# Tuning a nanobody against a DUF4878 domain-containing protein

The starting design is a 112-residue nanobody that sits against a mostly helical patch of its target, a DUF4878 domain-containing protein from Geodermatophilus aquaeductus.

Target sequence: MVLVTAGVAAWLTFTDAHRSPRAVAEAFLTANERHDWAASWELLCRSEQLRHESFAMWSDVQDLRVEIRSPALEGETVTVEDVRPNERSARPSYVIDLEHDLGSAVYFDTLLVVEEDGEYRACGQP

Starting nanobody: EVQLVESGGGLVQAGGSLRLSCVASGIDIEDNWMAWYRQPPGNERDWVATIAEAVTLSADSVKGRFTVSRDNAKNTLYLQMNSLEPEDTATYYCWDMDEFIWGQGTLVTVSS

The two are predicted to dock like this:
Amino acid sequence: MVLVTAGVAAWLTFTDAHRSPRAVAEAFLTANERHDWAASWELLCRSEQLRHESFAMWSDVQDLRVEIRSPALEGETVTVEDVRPNERSARPSYVIDLEHDLGSAVYFDTLLVVEEDGEYRACGQP
Amino acid sequence: EVQLVESGGGLVQAGGSLRLSCVASGIDIEDNWMAWYRQPPGNERDWVATIAEAVTLSADSVKGRFTVSRDNAKNTLYLQMNSLEPEDTATYYCWDMDEFIWGQGTLVTVSS
């Protein structure tokens, strides 16, 4: 692999999404907001990828969730409110507190982020 | 232990009707997203219908002919299949989309 100045900038951009628990959570939310299922699939931890069996099944499930829920979620924004260490895990992981703002209502849930092979990955709910 | 068990498959003539059942144990399906998939011989699984919350969706190829429903008291998912065509021949699978559990399948054969 030949390294050039432009390649260094591309490398930094590529690795930013996996650099911290907050960064991967924000990339995962952004990918899902854009319905970029390939991008969100690549941010999943290995166990979640296995649970969904394949990218095709992941994509099908995400499309169905959008179809069923899109009228109720129109105008929704989702933001990372807090990042907390997951004290119940033997391997490094973080609980990401999410705020869902629908304008007329606000609710909260969580996303788990784990470290695998030196990268952070989205890994479902704790 | 969570299990989904399909039944009601069989041989039926084109134009006929059949109702498939999927009995769940170990979970309560009332609040879950539940789906029917089918796998035609020699092909991959195809989505047929989903029931989620107060909504049902069906694939275009079965819309108007197949109806997904559930009976929460019996913890059972149903697929009512009407106006069956030979192209509907497949093994039909029940799937819990929240638990990621598949049933073992029930074979439907539609003859002309």

Residues are numbered sequentially along each chain, not by an antibody scheme. The target offers a hydrophobic stripe of Met57, Val61, Leu64 and Ile68, flanked by polar and charged side chains. The nanobody's CDR1 and CDR2 loops gather around the Ile68 end, while CDR3 and the framework residues Tyr37, Trp47 and Trp102 cover the rest. All structures and binding outcomes here are computer predictions, not measurements.

Trial 1. Q: What does M97L do in the nanobody's CDR3? A: It ranks worse than the start. Met97 rests on target Val61 and Leu64, whereas leucine only grazes target Arg65. The binder also loses Val55's contact with target Ile68 and Asp98's salt bridge to Arg65. A flexible, unbranched chain may fit this spot better, and methionine stays.

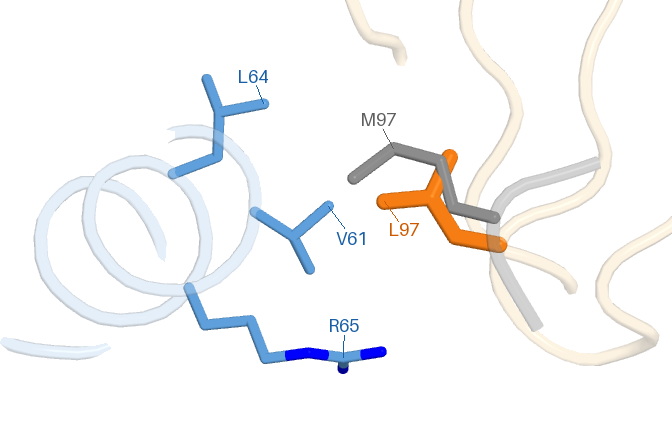
M97L beside target Val61, Leu64 and Arg65, with the old side chain gray, the new one orange and target residues blue. Dashes in these pictures mark polar contacts in a single prediction; the text counts only contacts that most of the models share.

Trial 2. Q: How does W33P in CDR1 fare? A: It scores above the start and is carried forward. Tryptophan lies against target Arg65, Ile68 and Arg69, while proline touches only Ile68. Binder Glu53 also loses its salt bridge to target Arg69, and binder Met97 leaves target Val61. These losses do not explain the gain, though proline might favor a useful loop shape.

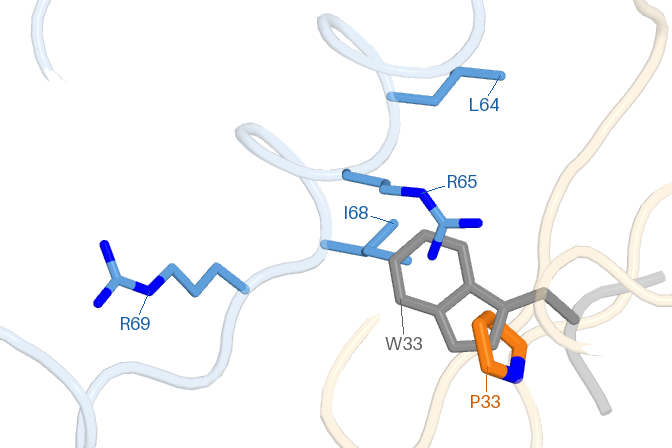
W33P with target Leu64, Arg65, Ile68 and Arg69.

Trial 3. Q: What happens with L57T in CDR2? A: Predicted affinity is far lower than for the best design so far. Binder Leu57 nestles against target Glu67 and Ile68, and with threonine the nanobody has no reliably predicted placement. A shorter, more polar side chain probably covers this end of the stripe poorly.

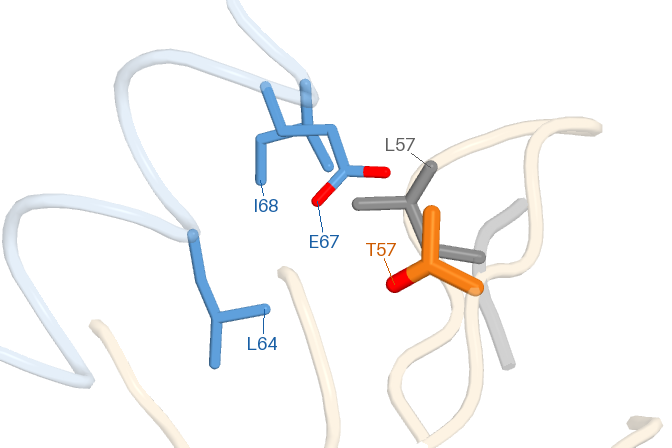
The L57T site near target Leu64, Glu67 and Ile68.

Trial 4. Q: And L57N at the same position? A: It too ranks far worse, with no dependable picture of the complex. Asparagine is close to leucine in size but ends in a polar amide, which suggests that hydrophobic character matters next to target Ile68. The binder keeps Leu57.

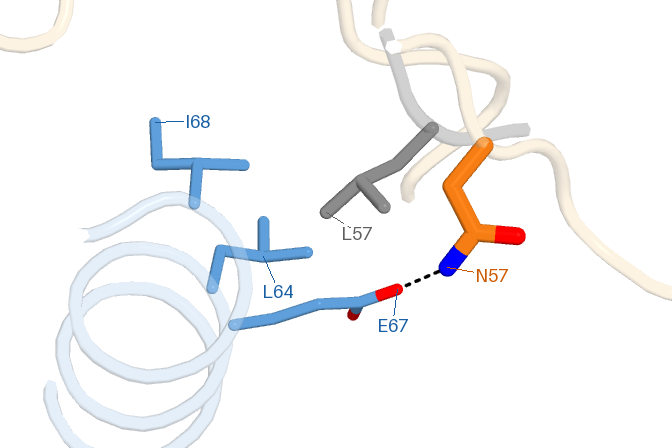
The L57N site near target Leu64, Glu67 and Ile68.

Trial 5. Q: What comes of F100W in CDR3? A: The mutation is computed to be favorable and joins W33P. Phenylalanine touches target Arg51 and His52. Tryptophan keeps both, reaches target Met57 and Val61, and hydrogen bonds to the target's Arg51 backbone and Glu53. Binder Met97 also gains contact with target Val61, Arg65 and Ile68. The larger ring, with its NH donor, seems suited to this border between polar and hydrophobic surface.

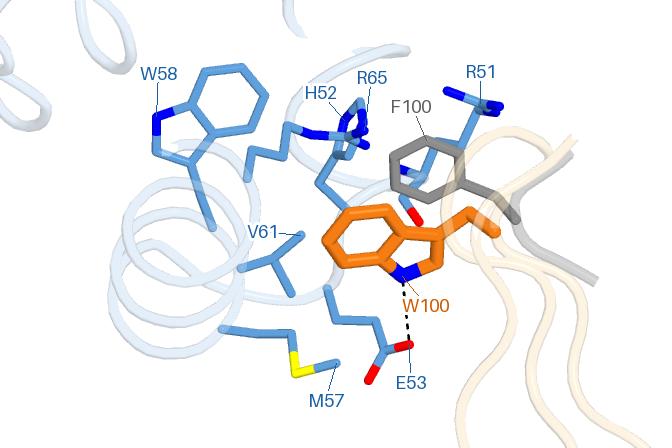
F100W among target Arg51, His52, Glu53, Met57, Trp58 and Val61.

Trial 6. Q: How does A52L/D98Y, spanning CDR2 and CDR3, compare? A: It scores far below the best design so far. Leucine touches target Ile68 as alanine did, while tyrosine trades the salt bridge to target Arg65 for glancing contact with that residue and target Gln125. Binder Pro33 and Met97 both come away from Ile68, and Met97 also from target Val61. Added bulk may disturb the fit, but neither mutation can be singled out.

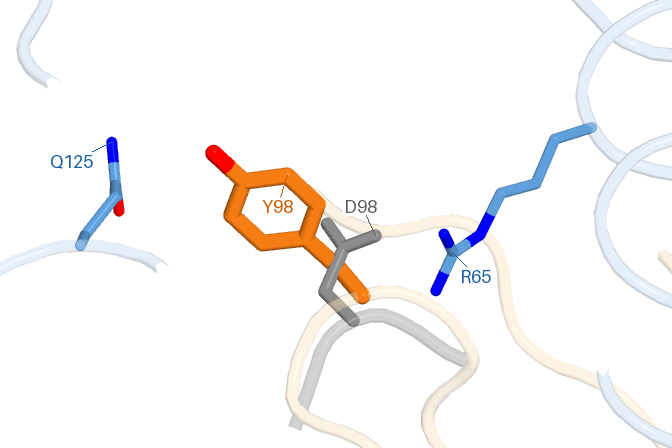
D98Y with target Arg65 and Gln125.

Trial 7. Q: What is the effect of W100R? A: It is computed to be strongly unfavorable. Tryptophan's packing and hydrogen bonds stretch from target Arg51 to Val61, and with arginine no trustworthy binding arrangement emerges. Arginine can donate hydrogen bonds too, but its charge is probably a poor match for target Met57 and Val61.

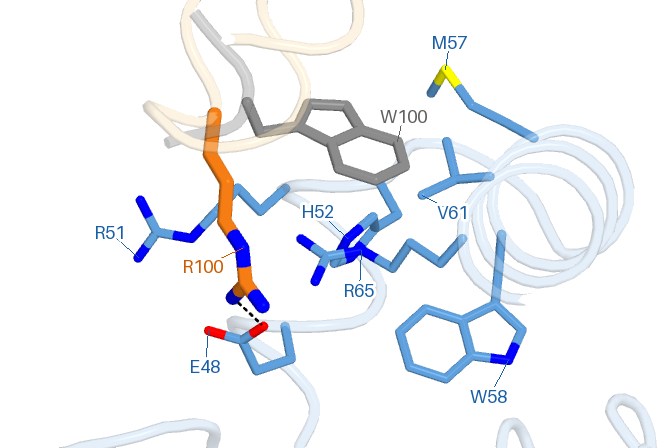
The W100R site, with target residues including Arg51, His52, Met57 and Val61.

Trial 8. Q: Where does the CDR3 pair W95D/D98S land? A: It ranks far worse, and its position on the target is uncertain. The pair removes both a ring that covers target Met57 and Val61 and the charge that pairs with target Arg65. Aspartate beside a hydrophobic surface is plausibly costly, although the two effects are not separated here.

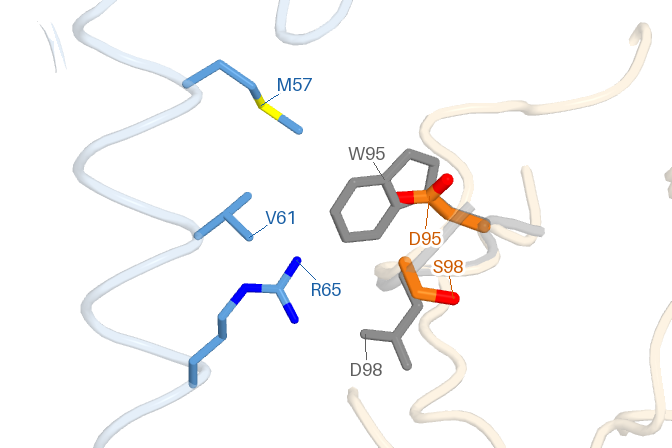
W95D/D98S laid onto the earlier design's pose, with target Met57, Val61 and Arg65.

Trial 9. Q: What about S58Y/W95F, in CDR2 and CDR3? A: Predicted affinity is higher, and both mutations are kept alongside W33P/F100W. Binder position 58 makes no lasting target contact as either serine or tyrosine. Phenylalanine at 95 holds on to target Met57 but gives up Val61, and binder Met97 loses target Ile68. The contacts offer no clear reason for the gain, so the credit stays with the pair.

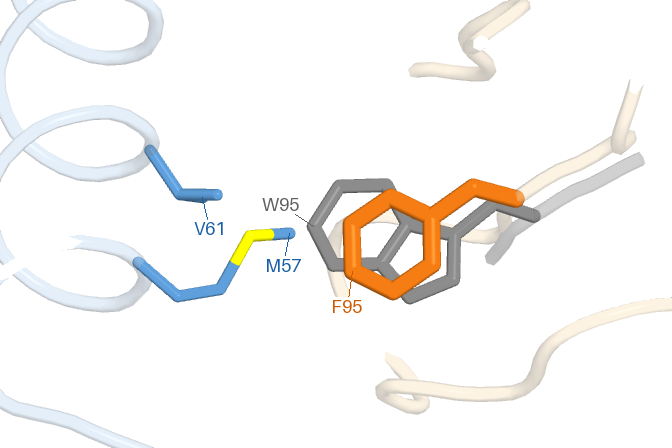
W95F beside target Met57 and Val61.

Trial 10. Q: How does W100M turn out? A: It scores far below the new best design so far. Methionine still touches target His52 and Val61, but lacks tryptophan's contacts with target Met57 and Trp58 and its hydrogen bonds. The neighbors rearrange: binder Arg45 meets Met57 as binder Phe95 leaves it, and binder Trp102 switches its hydrogen bond from target Glu53 to the Arg51 backbone. Hydrophobicity alone appears insufficient at position 100.

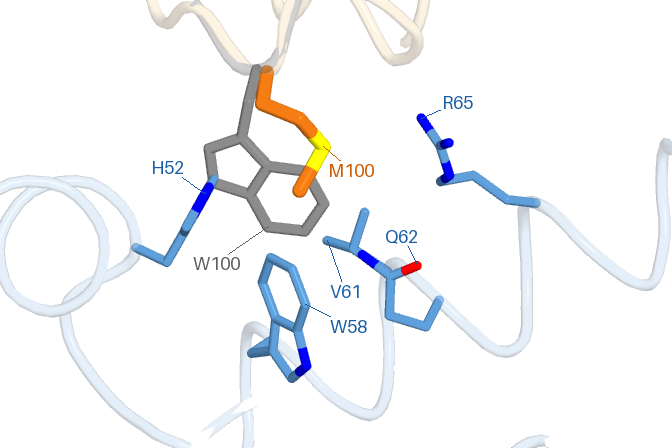
W100M with the old binder laid onto the new pose, near target His52, Trp58, Val61, Gln62 and Arg65.

Trial 11. Q: What does T50I in CDR2 change? A: The design ranks about the same, so threonine stays. Isoleucine settles against target Leu64 and Ile68, which threonine only brushes, and binder Met97 regains Ile68. However, binder Phe95 loses target Met57, so a gain at one end of the stripe may be offset at the other.

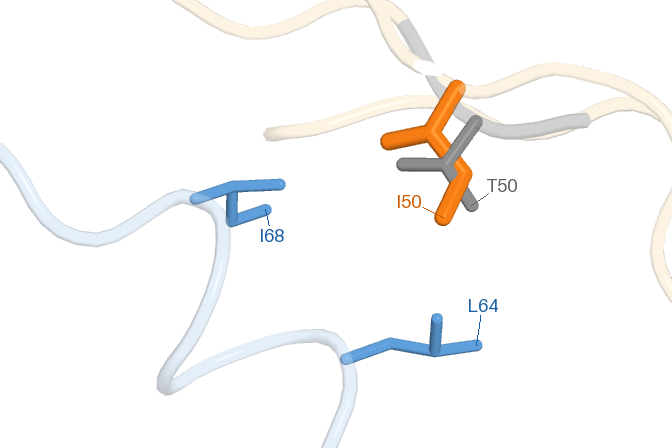
T50I next to target Leu64 and Ile68.

Trial 12. Q: How does the design respond to D98G in CDR3? A: Predicted affinity is essentially unchanged, and aspartate is retained. Glycine gives up the salt bridge and makes only faint contact with target Arg65. That charge pair may contribute little overall, as is common where water competes for both partners.

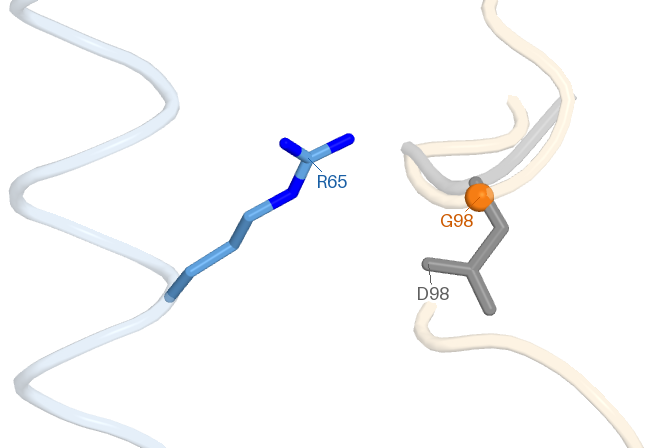
D98G beside target Arg65.

Trial 13. Q: What follows from F95V? A: It ranks worse than the best design so far. Phenylalanine leans on target Met57, while valine finds no consistent contact. Binder Trp100 and Trp102 lose their hydrogen bonds to target Glu53 and binder Asp98 loses its salt bridge, though Trp100 gains a backbone hydrogen bond to target Arg51. The ring at 95 may help position its neighbors.

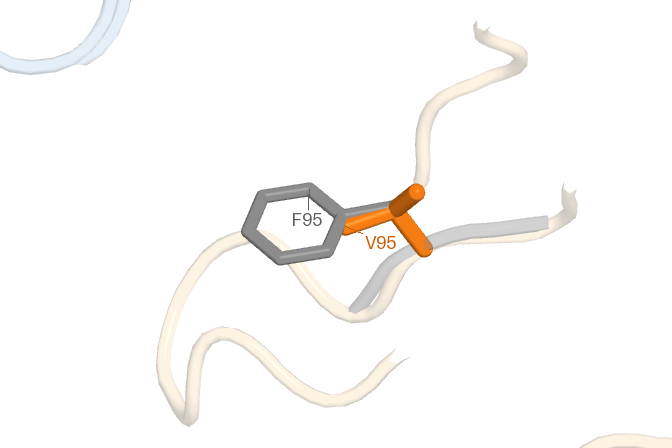
F95V with the old binder laid onto the new pose and no target residue near enough to draw.

Trial 14. Q: How do the mutations L57K/F95W perform together? A: They are computed to be unfavorable. Lysine keeps target Ile68 but loses leucine's contact with target Glu67, forming no salt bridge despite the opposite charges. Tryptophan adds target Val61 to Met57, and binder Met97 regains Ile68. A cost from lysine would fit the earlier polar replacements of binder Leu57, but tryptophan may also contribute.

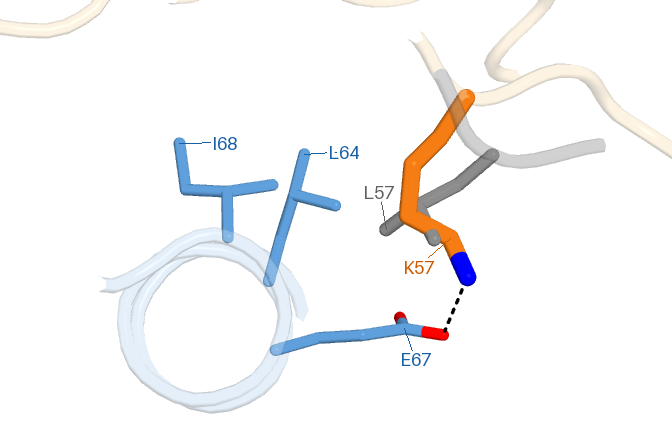
L57K with target Leu64, Glu67 and Ile68.

Trial 15. Q: What is the result of L57H/F95I? A: Predicted affinity is much lower. Histidine touches target Ile68 but not Glu67, and isoleucine loses phenylalanine's hold on target Met57. The hydrogen bonds from binder Trp100 and Trp102 to target Glu53 disappear as well. Both ends of the interface change, so this trial cannot divide the cost.

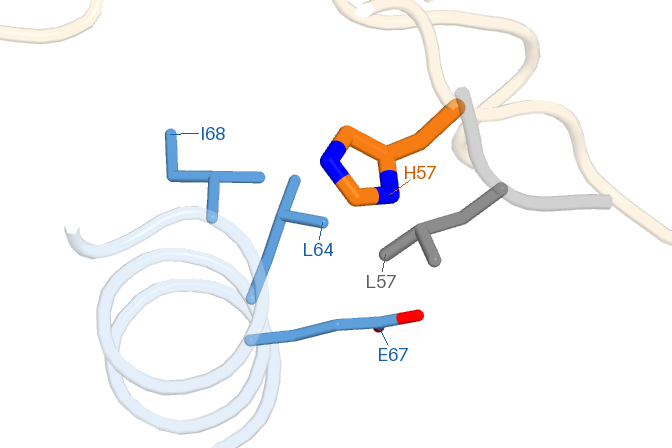
L57H with target Leu64, Glu67 and Ile68.

Trial 16. Q: Where does F95W/D98P stand? A: It scores below the best design so far. Tryptophan again reaches target Val61 as well as Met57, while proline loses the link to target Arg65. Binder Met97 trades target Leu64 for Ile68. Since glycine is tolerated at 98, proline's rigidity or the larger ring at 95 seems a likelier cause than the missing salt bridge.

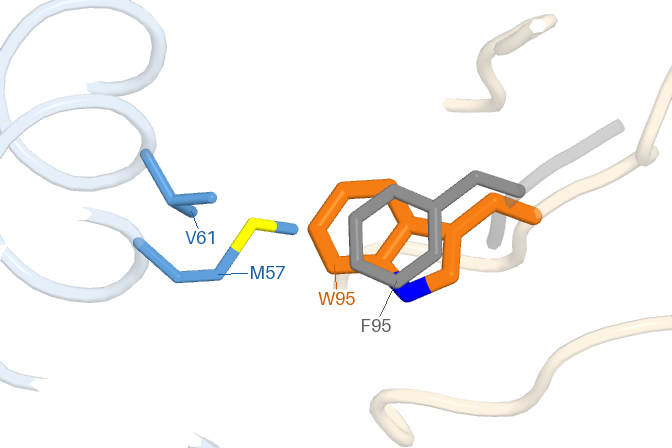
F95W beside target Met57 and Val61.

Trial 17. Q: What does F95I do by itself? A: It ranks far worse. Contact between this position and target Met57 vanishes, along with binder Asp98's salt bridge and the hydrogen bonds from binder Trp100 and Trp102 to target Glu53. This mutation alone could therefore account for the large drop in trial 15. Isoleucine fares worse than the smaller valine, which suggests that shape matters here beyond bulk.

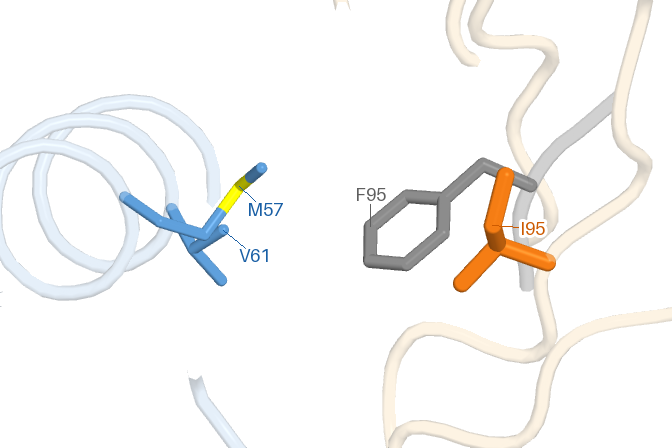
F95I beside target Met57 and Val61.

The best design overall comes from trial 9 and carries W33P/S58Y/W95F/F100W. It ranks far better than the start, and its interface is predicted with confidence.

Final nanobody: EVQLVESGGGLVQAGGSLRLSCVASGIDIEDNPMAWYRQPPGNERDWVATIAEAVTLYADSVKGRFTVSRDNAKNTLYLQMNSLEPEDTATYYCFDMDEWIWGQGTLVTVSS

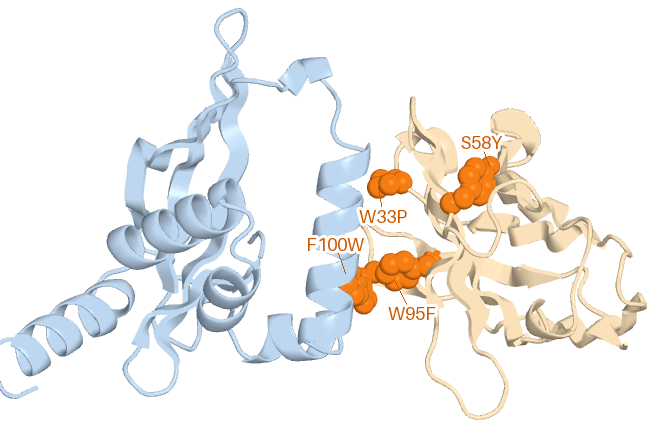
The whole final complex, with the target pale blue, the binder pale orange and the W33P/S58Y/W95F/F100W side chains as orange spheres.

For this target, the predictions favor a binder that covers the hydrophobic stripe and hydrogen bonds to its edge at target Arg51 and Glu53. The clearest preference is for tryptophan at binder position 100, which does both jobs. They also favor an aromatic ring at 95 over target Met57, methionine at 97 against target Val61 and Leu64, and leucine at 57 against target Glu67 and Ile68. Proline is preferred to tryptophan at 33, while tyrosine at 58 is supported only in combination with phenylalanine at 95. The binder's framework residues Tyr37, Arg45, Trp47 and Trp102 complete the modelled interface, though none is varied.

The changes to avoid, by these predictions, are polar replacements for binder Leu57, leucine at 97, valine or isoleucine at 95, arginine or methionine at 100, and added bulk at 52 and 98 together. Extra packing at 50 and the salt bridge from 98 make little computed difference, so an added contact is not by itself a sign of a better design.